# Antibody variants against a bacterial ATP synthase epsilon chain

The target is a bacterial ATP synthase epsilon chain: MSEGVPATIHLKVVTPRRLLVEADVEAVFLPTLEGEIGVLPGHRPLFVGIGKGRLRHRSGGDEESVAVQGGYAQVQPEKVVVVTEVGEDDGSG

The starting antibody Fv, with each chain numbered sequentially: VH: QITLKESGPTLVKPTQTLTLTCTVSGFSLTSLSVHWIRQPPGKALEWLGVIRTKGDTDYNAAFMSRLTITKDNSKNQVVLTMNNMDPVDTATYYCARPSGSNYALVYWGQGTLVTVSS VL: DIQMTQSPSSLSASVGDRVTITCKASQDISYFLAWYQQKPGKAPKLLIYDASNRATGVPDRFSGSGYGTDFTFTISSLQPEDIATYFCQQSRSAPYTFGQGTKLEIK

Co-folded model of the target and the binder:
């Protein structure tokens, strides 16, 4: 049933200056240039441009978010790496 | 065994503030969110809001000017406060919890009917 | 907000009939959709989560399908105890809106 599908995604969100998020999550919602996309464990590889918005992620019945603007995301079945140019780190967005 | 139970007044006068308490058992409020939903008699379910494990909330925009959800993790209580009640707010109010592996609402309280009338 | 449009609003069917109810989302919700059954005077009961997975203890005659914006709930062979109102709910983003409901009656 879930053979070959990882249980979680390793999410990493970085700017040139610092790491914003590093966590194992059950879902990530990316604000891409073409709209928001949802990424679940086992998602096929994908490379997308990141627009302006809030990146949301879910784990354990909870959801958190971080503001992102610009950059890109590399999606793989077991991890998502987002490189963005966000200037604010206080959760406002 | 996981349970949720709504308690509070069943009759409220127009303009008064409604306060309902959801008492939970069998899980920790630090591990799962709790949602509030209402249903006017004979009508559809209306999602009101959620309080998440870290205490952050989201509200239905139609109600957010008068709705507050708070919790006390140590008392296993989630509190809904709705100001300026009106007869159209007459409904059965439920609290509910997701499954913990997805966000479908698996556990529901029995609901409490709140009537808003002079 | 994501609006959930459910159809039909009511329907009447005979025992043994195949019943189909649809739910349309105003924007993409992937598979983040649940179906609930509600009998008069009772809280809703979860039947289907993540569009197609039956919740524990739910009979095989209940099924769901769909992805994105168009979702279908099916009762393969209607039973007398299936008289209820059925609701869909999206869980992709808050507010986690419900459909308006489908009232199912036995004729």
């Amino acid at each position: 049933m879930s053979e070959g599908v990882p249980a979680t995604i390793h999410l990493k969100v970085v700017t040139p200056r610092r790491l914003l998020v590093e966590a194992d999550v059950e879902a990530v919602f990316l604000p891409t240039l073409e709209g928001e996309i949802g990424v679940l464990p086992g998602h096929r590889p994908l490379f997308v441009g990141i627009g302006k918005g809030r990146l949301r992620h879910r784990s354990g019945g909870d959801e958190e978010s971080v503001a992102v603007q610009g950059g890109y995301a590399q999606v793989q079945p077991e991890k998502v790496v987002v490189v963005t140019e966000v200037g604010e780190d206080d959760g406002s967005g | 065994q996981i349970t949720l139970k709504e308690s509070g007044p069943t009759l409220v006068k127009p303009t008064q503030t409604l306060t309902l308490t959801c008492t939970v058992s069998g899980f920790s409020l630090t591990s799962l969110s709790v949602h509030w939903i209402r249903q006017p008699p004979g009508k559809a379910l209306e999602w009101l809001g959620v309080i998440r494990t870290k205490g952050d909330t989201d509200y239905n925009a139609a109600f957010m000017s008068r709705l507050t959800i708070t919790k006390d993790n140590s008392k296993n209580q989630v509190v809904l406060t709705m100001n300026n009640m009106d007869p159209v707010d007459t409904a059965t109010y439920y609290c509910a919890r997701p499954s913990g592996s997805n966000y479908a609402l698996v556990y529901w309280g029995q609901g409490t009917l709140v009537t808003v009338s002079s | 907000d994501i609006q959930m449009t459910q159809s039909p609003s009511s329907l009447s069917a005979s025992v043994g009939d195949r019943v189909t109810i649809t739910c349309k989302a105003s924007q993409d919700i992937s598979y983040f959709l649940a179906w609930y059954q509600q009998k008069p005077g009772k809280a809703p009961k979860l039947l289907i989560y993540d569009a197609s997975n039956r919740a524990t203890g739910v009979p095989d005659r209940f099924s769901g399908s769909g992805y994105g914006t168009d979702f279908t709930f099916t009762i393969s062979s209607l039973q007398p105890e299936d008289i209820a109102t059925y609701f869909c709910q999206q869980s992709r983003s808050a507010p986690y809106t419900f459909g308006q409901g489908t009232k199912l009656e036995i004729k």

Every structure and effect here comes from a computer prediction of the interface, not a measurement.

Round 1. My read on light-chain Phe32Ile with Arg92Glu is a loss in predicted affinity. In the parent, Phe32 rests against target Phe29 and Leu40, while Arg92 forms a salt bridge with target Glu36. The variant has no reliable pose, so any reason is an inference: isoleucine offers less flat surface, and glutamate would put one negative charge beside another.

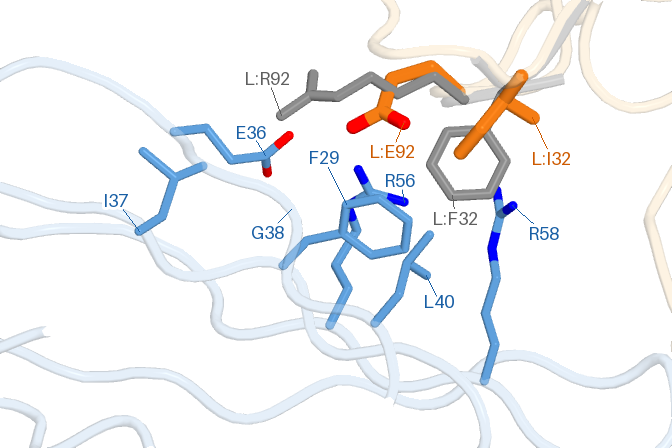
Light-chain Arg92Glu and Phe32Ile on the parent's pose, with old side chains gray, new ones orange, and target residues including Phe29, Glu36 and Leu40 blue. Dashes in these pictures mark polar contacts in a single prediction; only those that persist from model to model count as bonds in the text.

Round 2. For heavy-chain Ser33Met with Arg52Lys, the computed consequence for complex formation is a loss. Ser33 only grazes target Gly61, whereas Arg52 lies against target Asp62 and Glu63. The variant's placement is uncertain. Lysine keeps the charge, so perhaps arginine's broad tip matters, or methionine is too large.

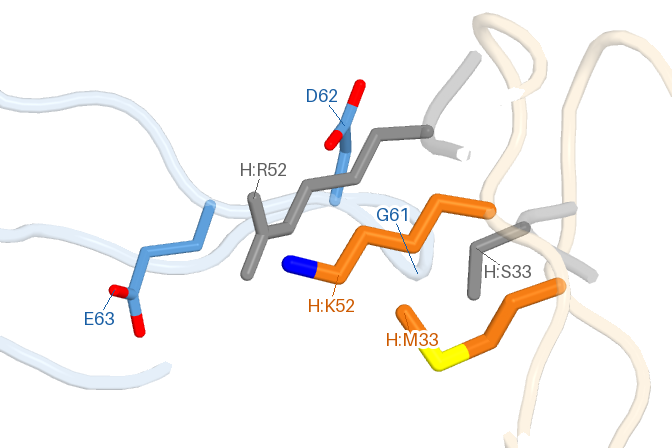
Heavy-chain Arg52Lys and Ser33Met near target Gly61, Asp62 and Glu63.

Round 3. Predicted affinity following heavy-chain Arg52Tyr and light-chain Ser93Trp turns out lower. No dependable complex emerges. Tyrosine removes a positive charge beside target Asp62 and Glu63, and tryptophan adds bulk where serine just reaches target Arg56 and Arg58. Either could be responsible.

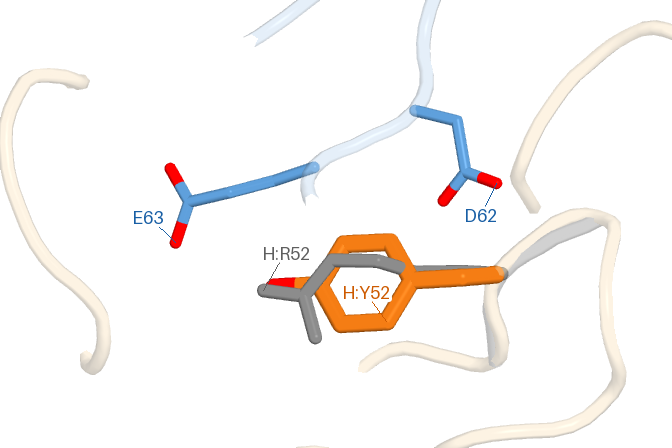
Heavy-chain Arg52Tyr on the parent's pose, beside target Asp62 and Glu63.

Round 4. Heavy-chain Leu32Tyr and Tyr103Lys are expected to leave the antibody less able to bind. Leu32 skims target Gly60 and Gly61, while Tyr103 sits against target Arg58, Gly61 and Asp62. The new contacts are unresolved, but lysine might repel that arginine, and a ring at position 32 might crowd the glycine loop.

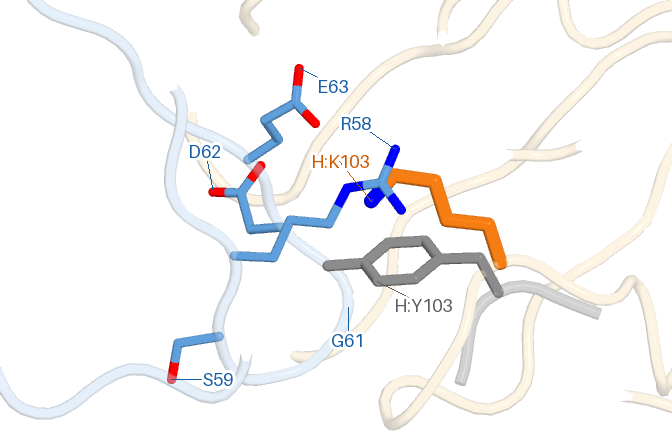
Heavy-chain Tyr103Lys on the parent's pose, near target Arg58, Gly61 and Asp62.

Round 5. I read heavy-chain Lys54Leu with Tyr103Ser as a loss in modelled affinity. The variant cannot be placed with confidence. Leucine cannot reproduce Lys54's salt bridge to target Glu64, and serine is probably too small to cover the surface that Tyr103 does.

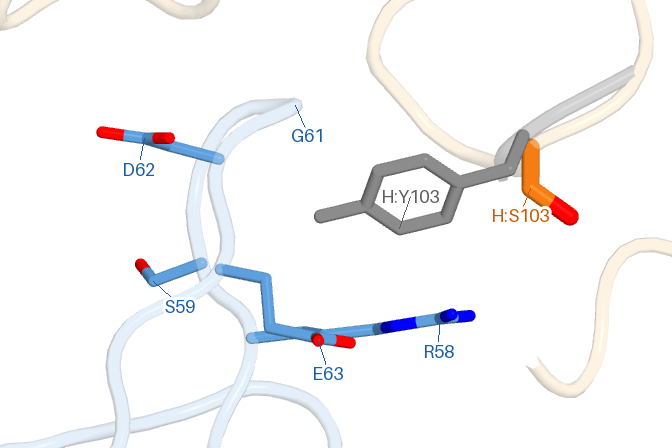
Heavy-chain Tyr103Ser on the parent's pose, near target Arg58, Gly61 and Asp62.

Round 6. Heavy-chain Gly100Ala with light-chain Ser93Ile sets back predicted complex formation. Both original residues are marginal, with Gly100 near target Gly60 and Gly61, and Ser93 near target Arg56 and Arg58. The variant has no trustworthy pose, and these faint contacts do not explain the loss.

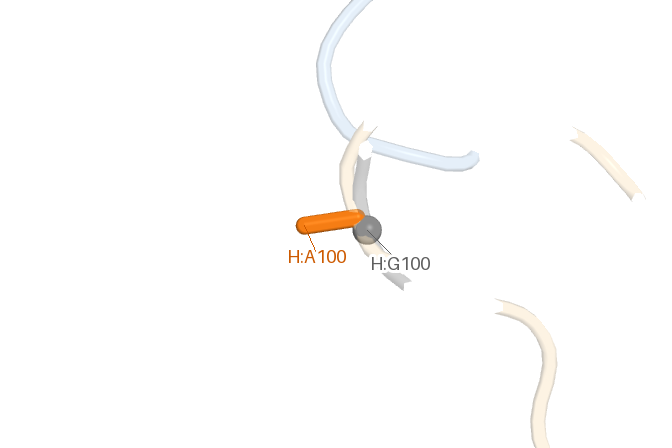
Heavy-chain Gly100Ala on the parent's pose, with no target residue close enough to draw.

Round 7. After heavy-chain Thr53Asn and light-chain Ser91Arg, computed affinity comes out lower. Thr53 touches and hydrogen-bonds to target Asp62, and Ser91 has a backbone hydrogen bond with target Arg58. No clear pose survives. Asparagine may fit the aspartate less well, and the new arginine may repel the target's.

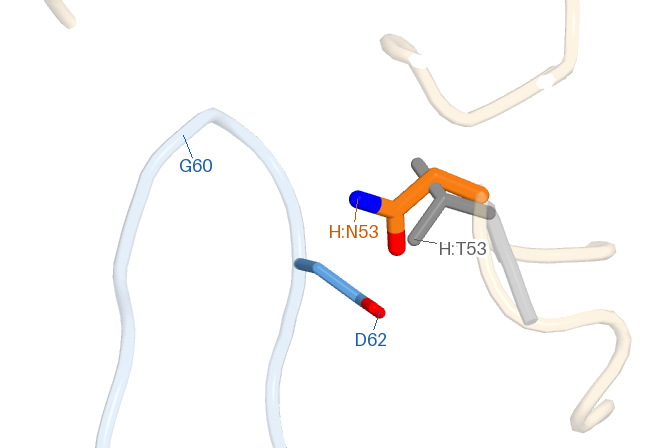
Heavy-chain Thr53Asn on the parent's pose, near target Gly60 and Asp62.

Round 8. The variant with heavy-chain Ser31Asn and Tyr103His is predicted to bind less well. Ser31 hardly reaches target Gly60, while Tyr103 covers target Arg58, Gly61 and Asp62. Histidine's smaller, more polar ring may be a poor substitute, though there is no reliable structure to check.

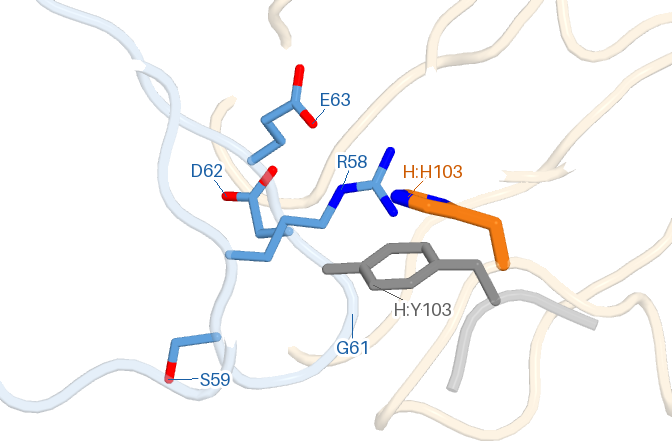
Heavy-chain Tyr103His on the parent's pose, near target Arg58, Gly61 and Asp62.

Round 9. My read on heavy-chain Lys54Ile with light-chain Phe32Tyr is a drop in predicted affinity. The pose is again uncertain. Isoleucine gives up the charge that pairs with target Glu64, and tyrosine's hydroxyl may sit poorly against nonpolar target Phe29 and Leu40. The starting design remains the parent.

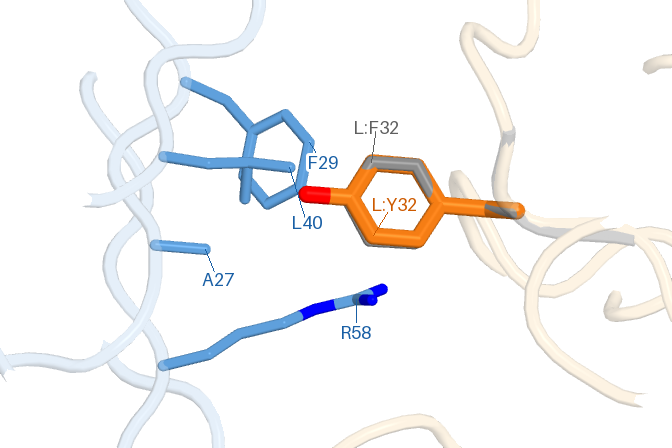
Light-chain Phe32Tyr on the parent's pose, near target Ala27, Phe29, Leu40 and Arg58.

Round 10. For heavy-chain Gly100Ser with light-chain Arg92Tyr, the modelled consequence for complex formation is a gain. Ser100 makes a backbone-to-backbone hydrogen bond with target Gly61, perhaps because serine restrains a loop that glycine leaves flexible. Tyr92 trades the salt bridge to target Glu36 for packing and a hydrogen bond, and removes a positive charge near target Arg56. It keeps the contact with target Phe29 and the backbone hydrogen bonds with target Arg56 and Arg58. Neither change can be credited alone, and both carry forward.

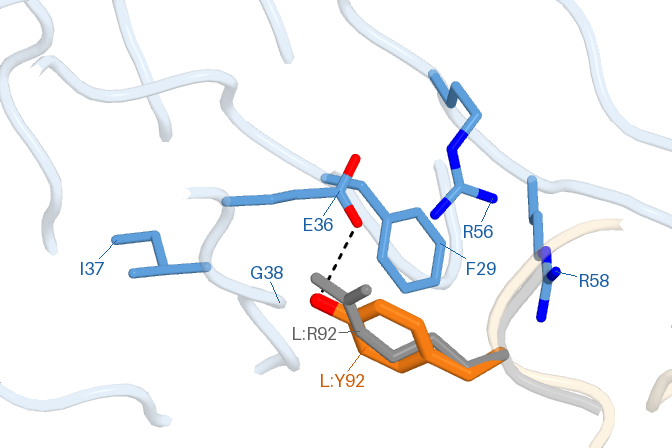
Light-chain Arg92Tyr among target Phe29, Glu36, Arg56 and Arg58.

Round 11. Predicted affinity following heavy-chain Leu32Phe and light-chain Ser93Asp turns out far lower. In this parent, Leu32 presses against target Gly61, where a rigid ring may not fit. Aspartate looks a reasonable partner for target Arg56 and Arg58, which Ser93 brushes, yet the variant finds no convincing pose. The parent stays.

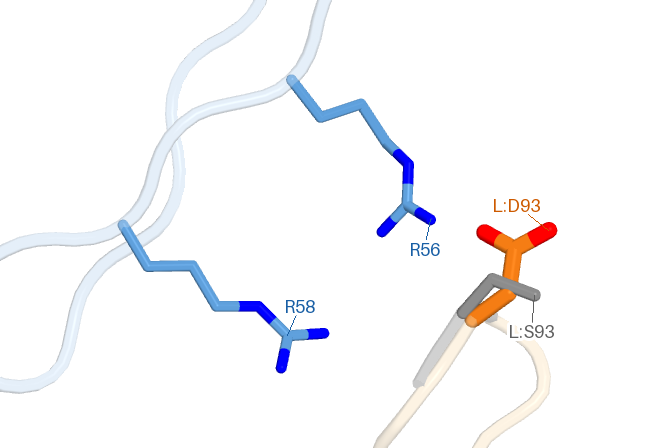
Light-chain Ser93Asp beside target Arg56 and Arg58.

Round 12. Heavy-chain Leu32Gln and light-chain Ser30Leu are expected to leave the antibody better able to bind. Where Ser30 scarcely meets target Leu40, leucine settles against both Gly38 and Leu40, plausibly extending the hydrophobic contact. Gln32 withdraws from target Gly61 and only grazes Gly60, while light-chain Tyr92 stops packing against target Glu36. The added leucine surface is a tempting explanation, but it is not tested alone. This variant becomes the parent.

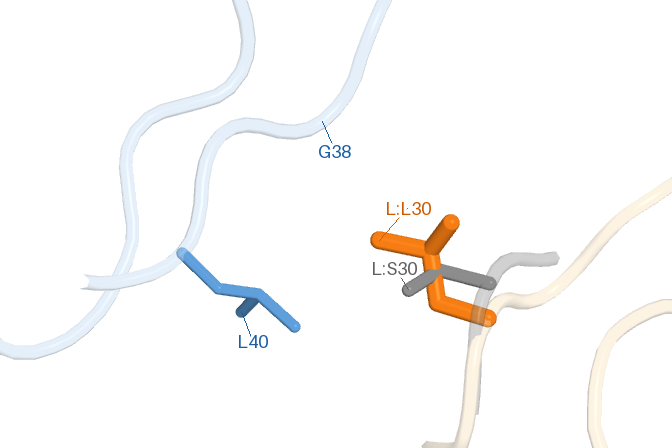
Light-chain Ser30Leu beside target Gly38 and Leu40.

Round 13. I read heavy-chain Tyr103Leu with light-chain Tyr92Arg as a gain in predicted affinity. Leu103 still lies against target Arg58 and Gly61 but gives up tyrosine's contacts with Asp62 and Glu63. Since lysine, serine and histidine here all appear in losing pairs, nonpolar bulk may matter more than a ring. Arg92, the starting residue, restores the salt bridge to target Glu36, along with the like charge near target Arg56. Both changes are kept, and their separate contributions are unknown.

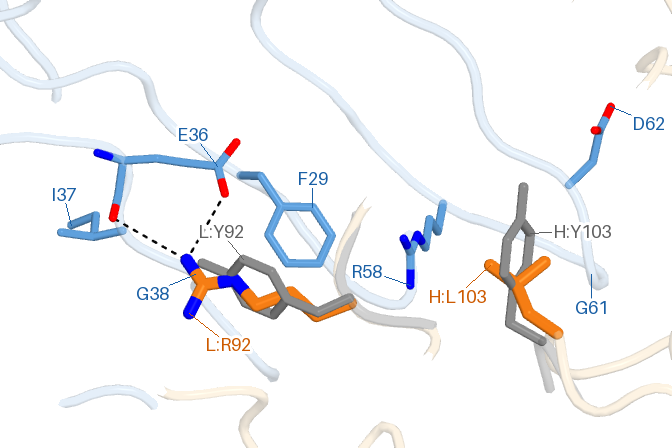
Light-chain Tyr92Arg and heavy-chain Tyr103Leu with target Phe29, Glu36, Arg58 and Gly61.

Round 14. Light-chain Arg92Asn with Ser93Tyr brings a computed loss in complex formation. Asn92 keeps the backbone hydrogen bonds with target Arg56 and Arg58, but loses both the packing against target Phe29 and the salt bridge to Glu36. Tyr93 now leans on target Arg56, and heavy-chain Lys54 adds packing against target Glu64, apparently without making up the difference.

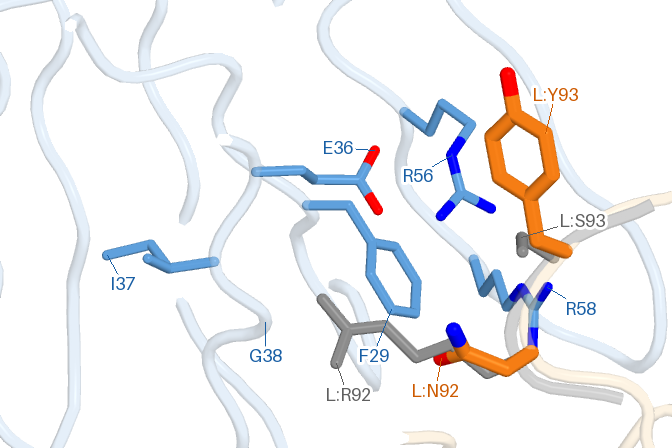
Light-chain Arg92Asn and Ser93Tyr among target Phe29, Glu36, Arg56 and Arg58.

Round 15. After light-chain Arg92Asn and Tyr96Asn, modelled affinity comes out far lower. The pose shifts, and neither asparagine holds a consistent target contact. The parent's Tyr96 only skims target Arg58 and Glu63, but this loss exceeds that of round 14, which shares Arg92Asn. Tyr96 may therefore support the shape of the binding loops, or Tyr93 may have cushioned the earlier loss.

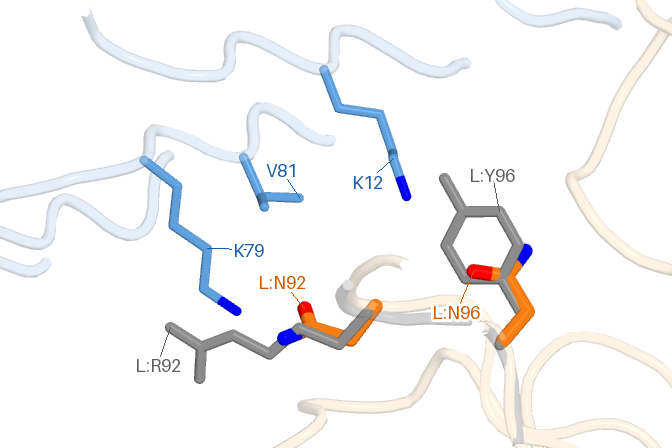
Light-chain Arg92Asn and Tyr96Asn, with the parent overlaid on the variant's pose, near target Lys12, Lys79 and Val81.

Round 16. Heavy-chain Ser99Phe and Asn102Asp are predicted to leave the antibody less able to bind. Ser99 brushes target Gly60 and Gly61, and the much larger phenylalanine brushes only Gly60. Asp102 loses asparagine's faint touch on target Gly61. Heavy-chain Ser33 and Ser101 gain hydrogen bonds with target Gly61 and Arg58, respectively, so the contacts do not readily explain the loss.

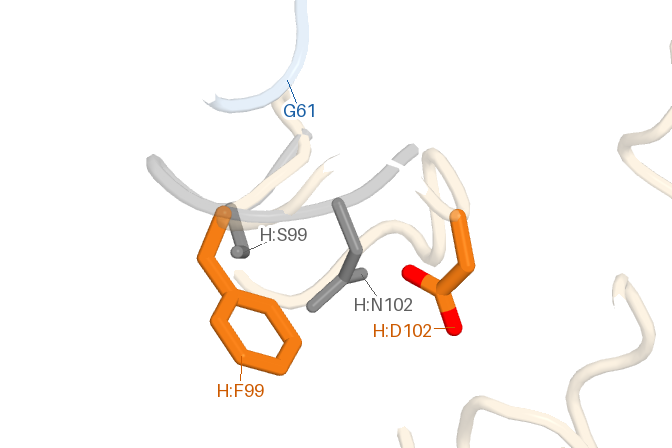
Heavy-chain Ser99Phe and Asn102Asp near target Gly61.

Round 17. My read on heavy-chain Pro98Val with Asn102Asp is a loss in expected affinity. Valine meets target Gly61 more fully than proline does, while position 102 stays at its fringe. The contacts offer no clear cause. Proline may help shape the loop, or the aspartate shared with round 16 may be unfavorable.

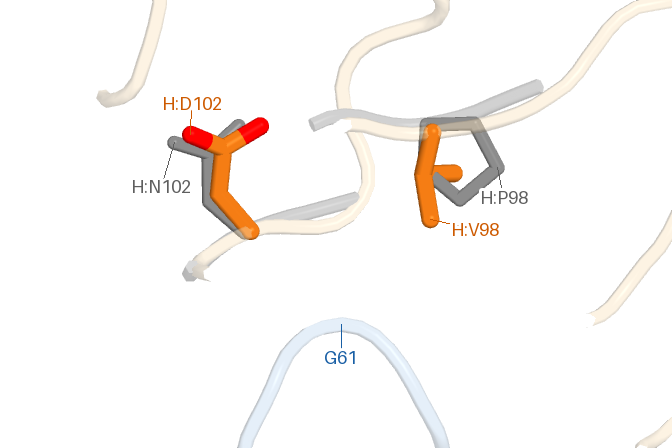
Heavy-chain Pro98Val and Asn102Asp near target Gly61.

The best design is the round 13 variant, with a confidently modelled interface and far better predicted binding than the start. It carries heavy-chain Leu32Gln, Gly100Ser and Tyr103Leu, plus light-chain Ser30Leu.

Its sequence is: VH: QITLKESGPTLVKPTQTLTLTCTVSGFSLTSQSVHWIRQPPGKALEWLGVIRTKGDTDYNAAFMSRLTITKDNSKNQVVLTMNNMDPVDTATYYCARPSSSNLALVYWGQGTLVTVSS VL: DIQMTQSPSSLSASVGDRVTITCKASQDILYFLAWYQQKPGKAPKLLIYDASNRATGVPDRFSGSGYGTDFTFTISSLQPEDIATYFCQQSRSAPYTFGQGTKLEIK

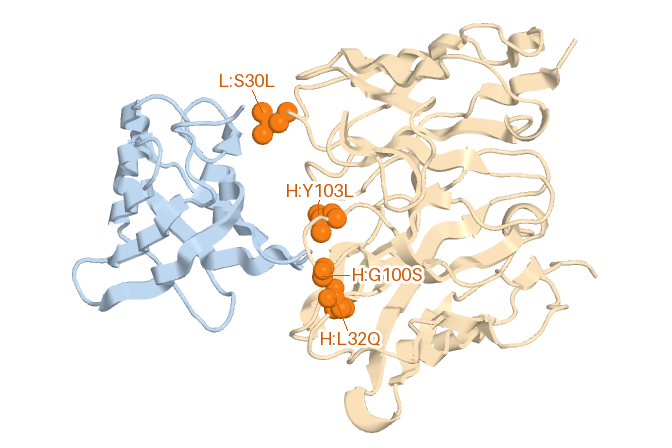
The final complex, with the target pale blue, the antibody pale orange, and side chains that differ from the start as orange spheres.

On the light chain, the predictions favor hydrophobic and aromatic side chains, here Leu30, Tyr31 and Phe32, over the patch formed by target Phe29, Gly38 and Leu40. Light-chain Ser91 and Arg92 supply backbone hydrogen bonds with the target's arginines. Position 92 appears to need a side chain long enough to reach both target Phe29 and Glu36, as arginine and tyrosine can.

On the heavy chain, they favor polar and positive partners for the target's acidic stretch: Thr53 for Asp62, Arg52 for Glu63 and Lys54 for Glu64. Heavy-chain Asp58 remains near target Glu63, an untested like-charge pairing. Around target Arg58 and the glycine loop, the favored heavy-chain combination is nonpolar Leu103 with Ser100 and Gln32.

Because every change comes in a pair, the cautions are tentative. The predictions argue against removing the positive charges at heavy-chain 52 and 54, placing aromatic rings at heavy-chain 32, or putting lysine, serine or histidine at heavy-chain 103. They also disfavor aspartate at heavy-chain 102, a short or acidic residue at light-chain 92, and replacing light-chain Phe32, Ser93 or Tyr96.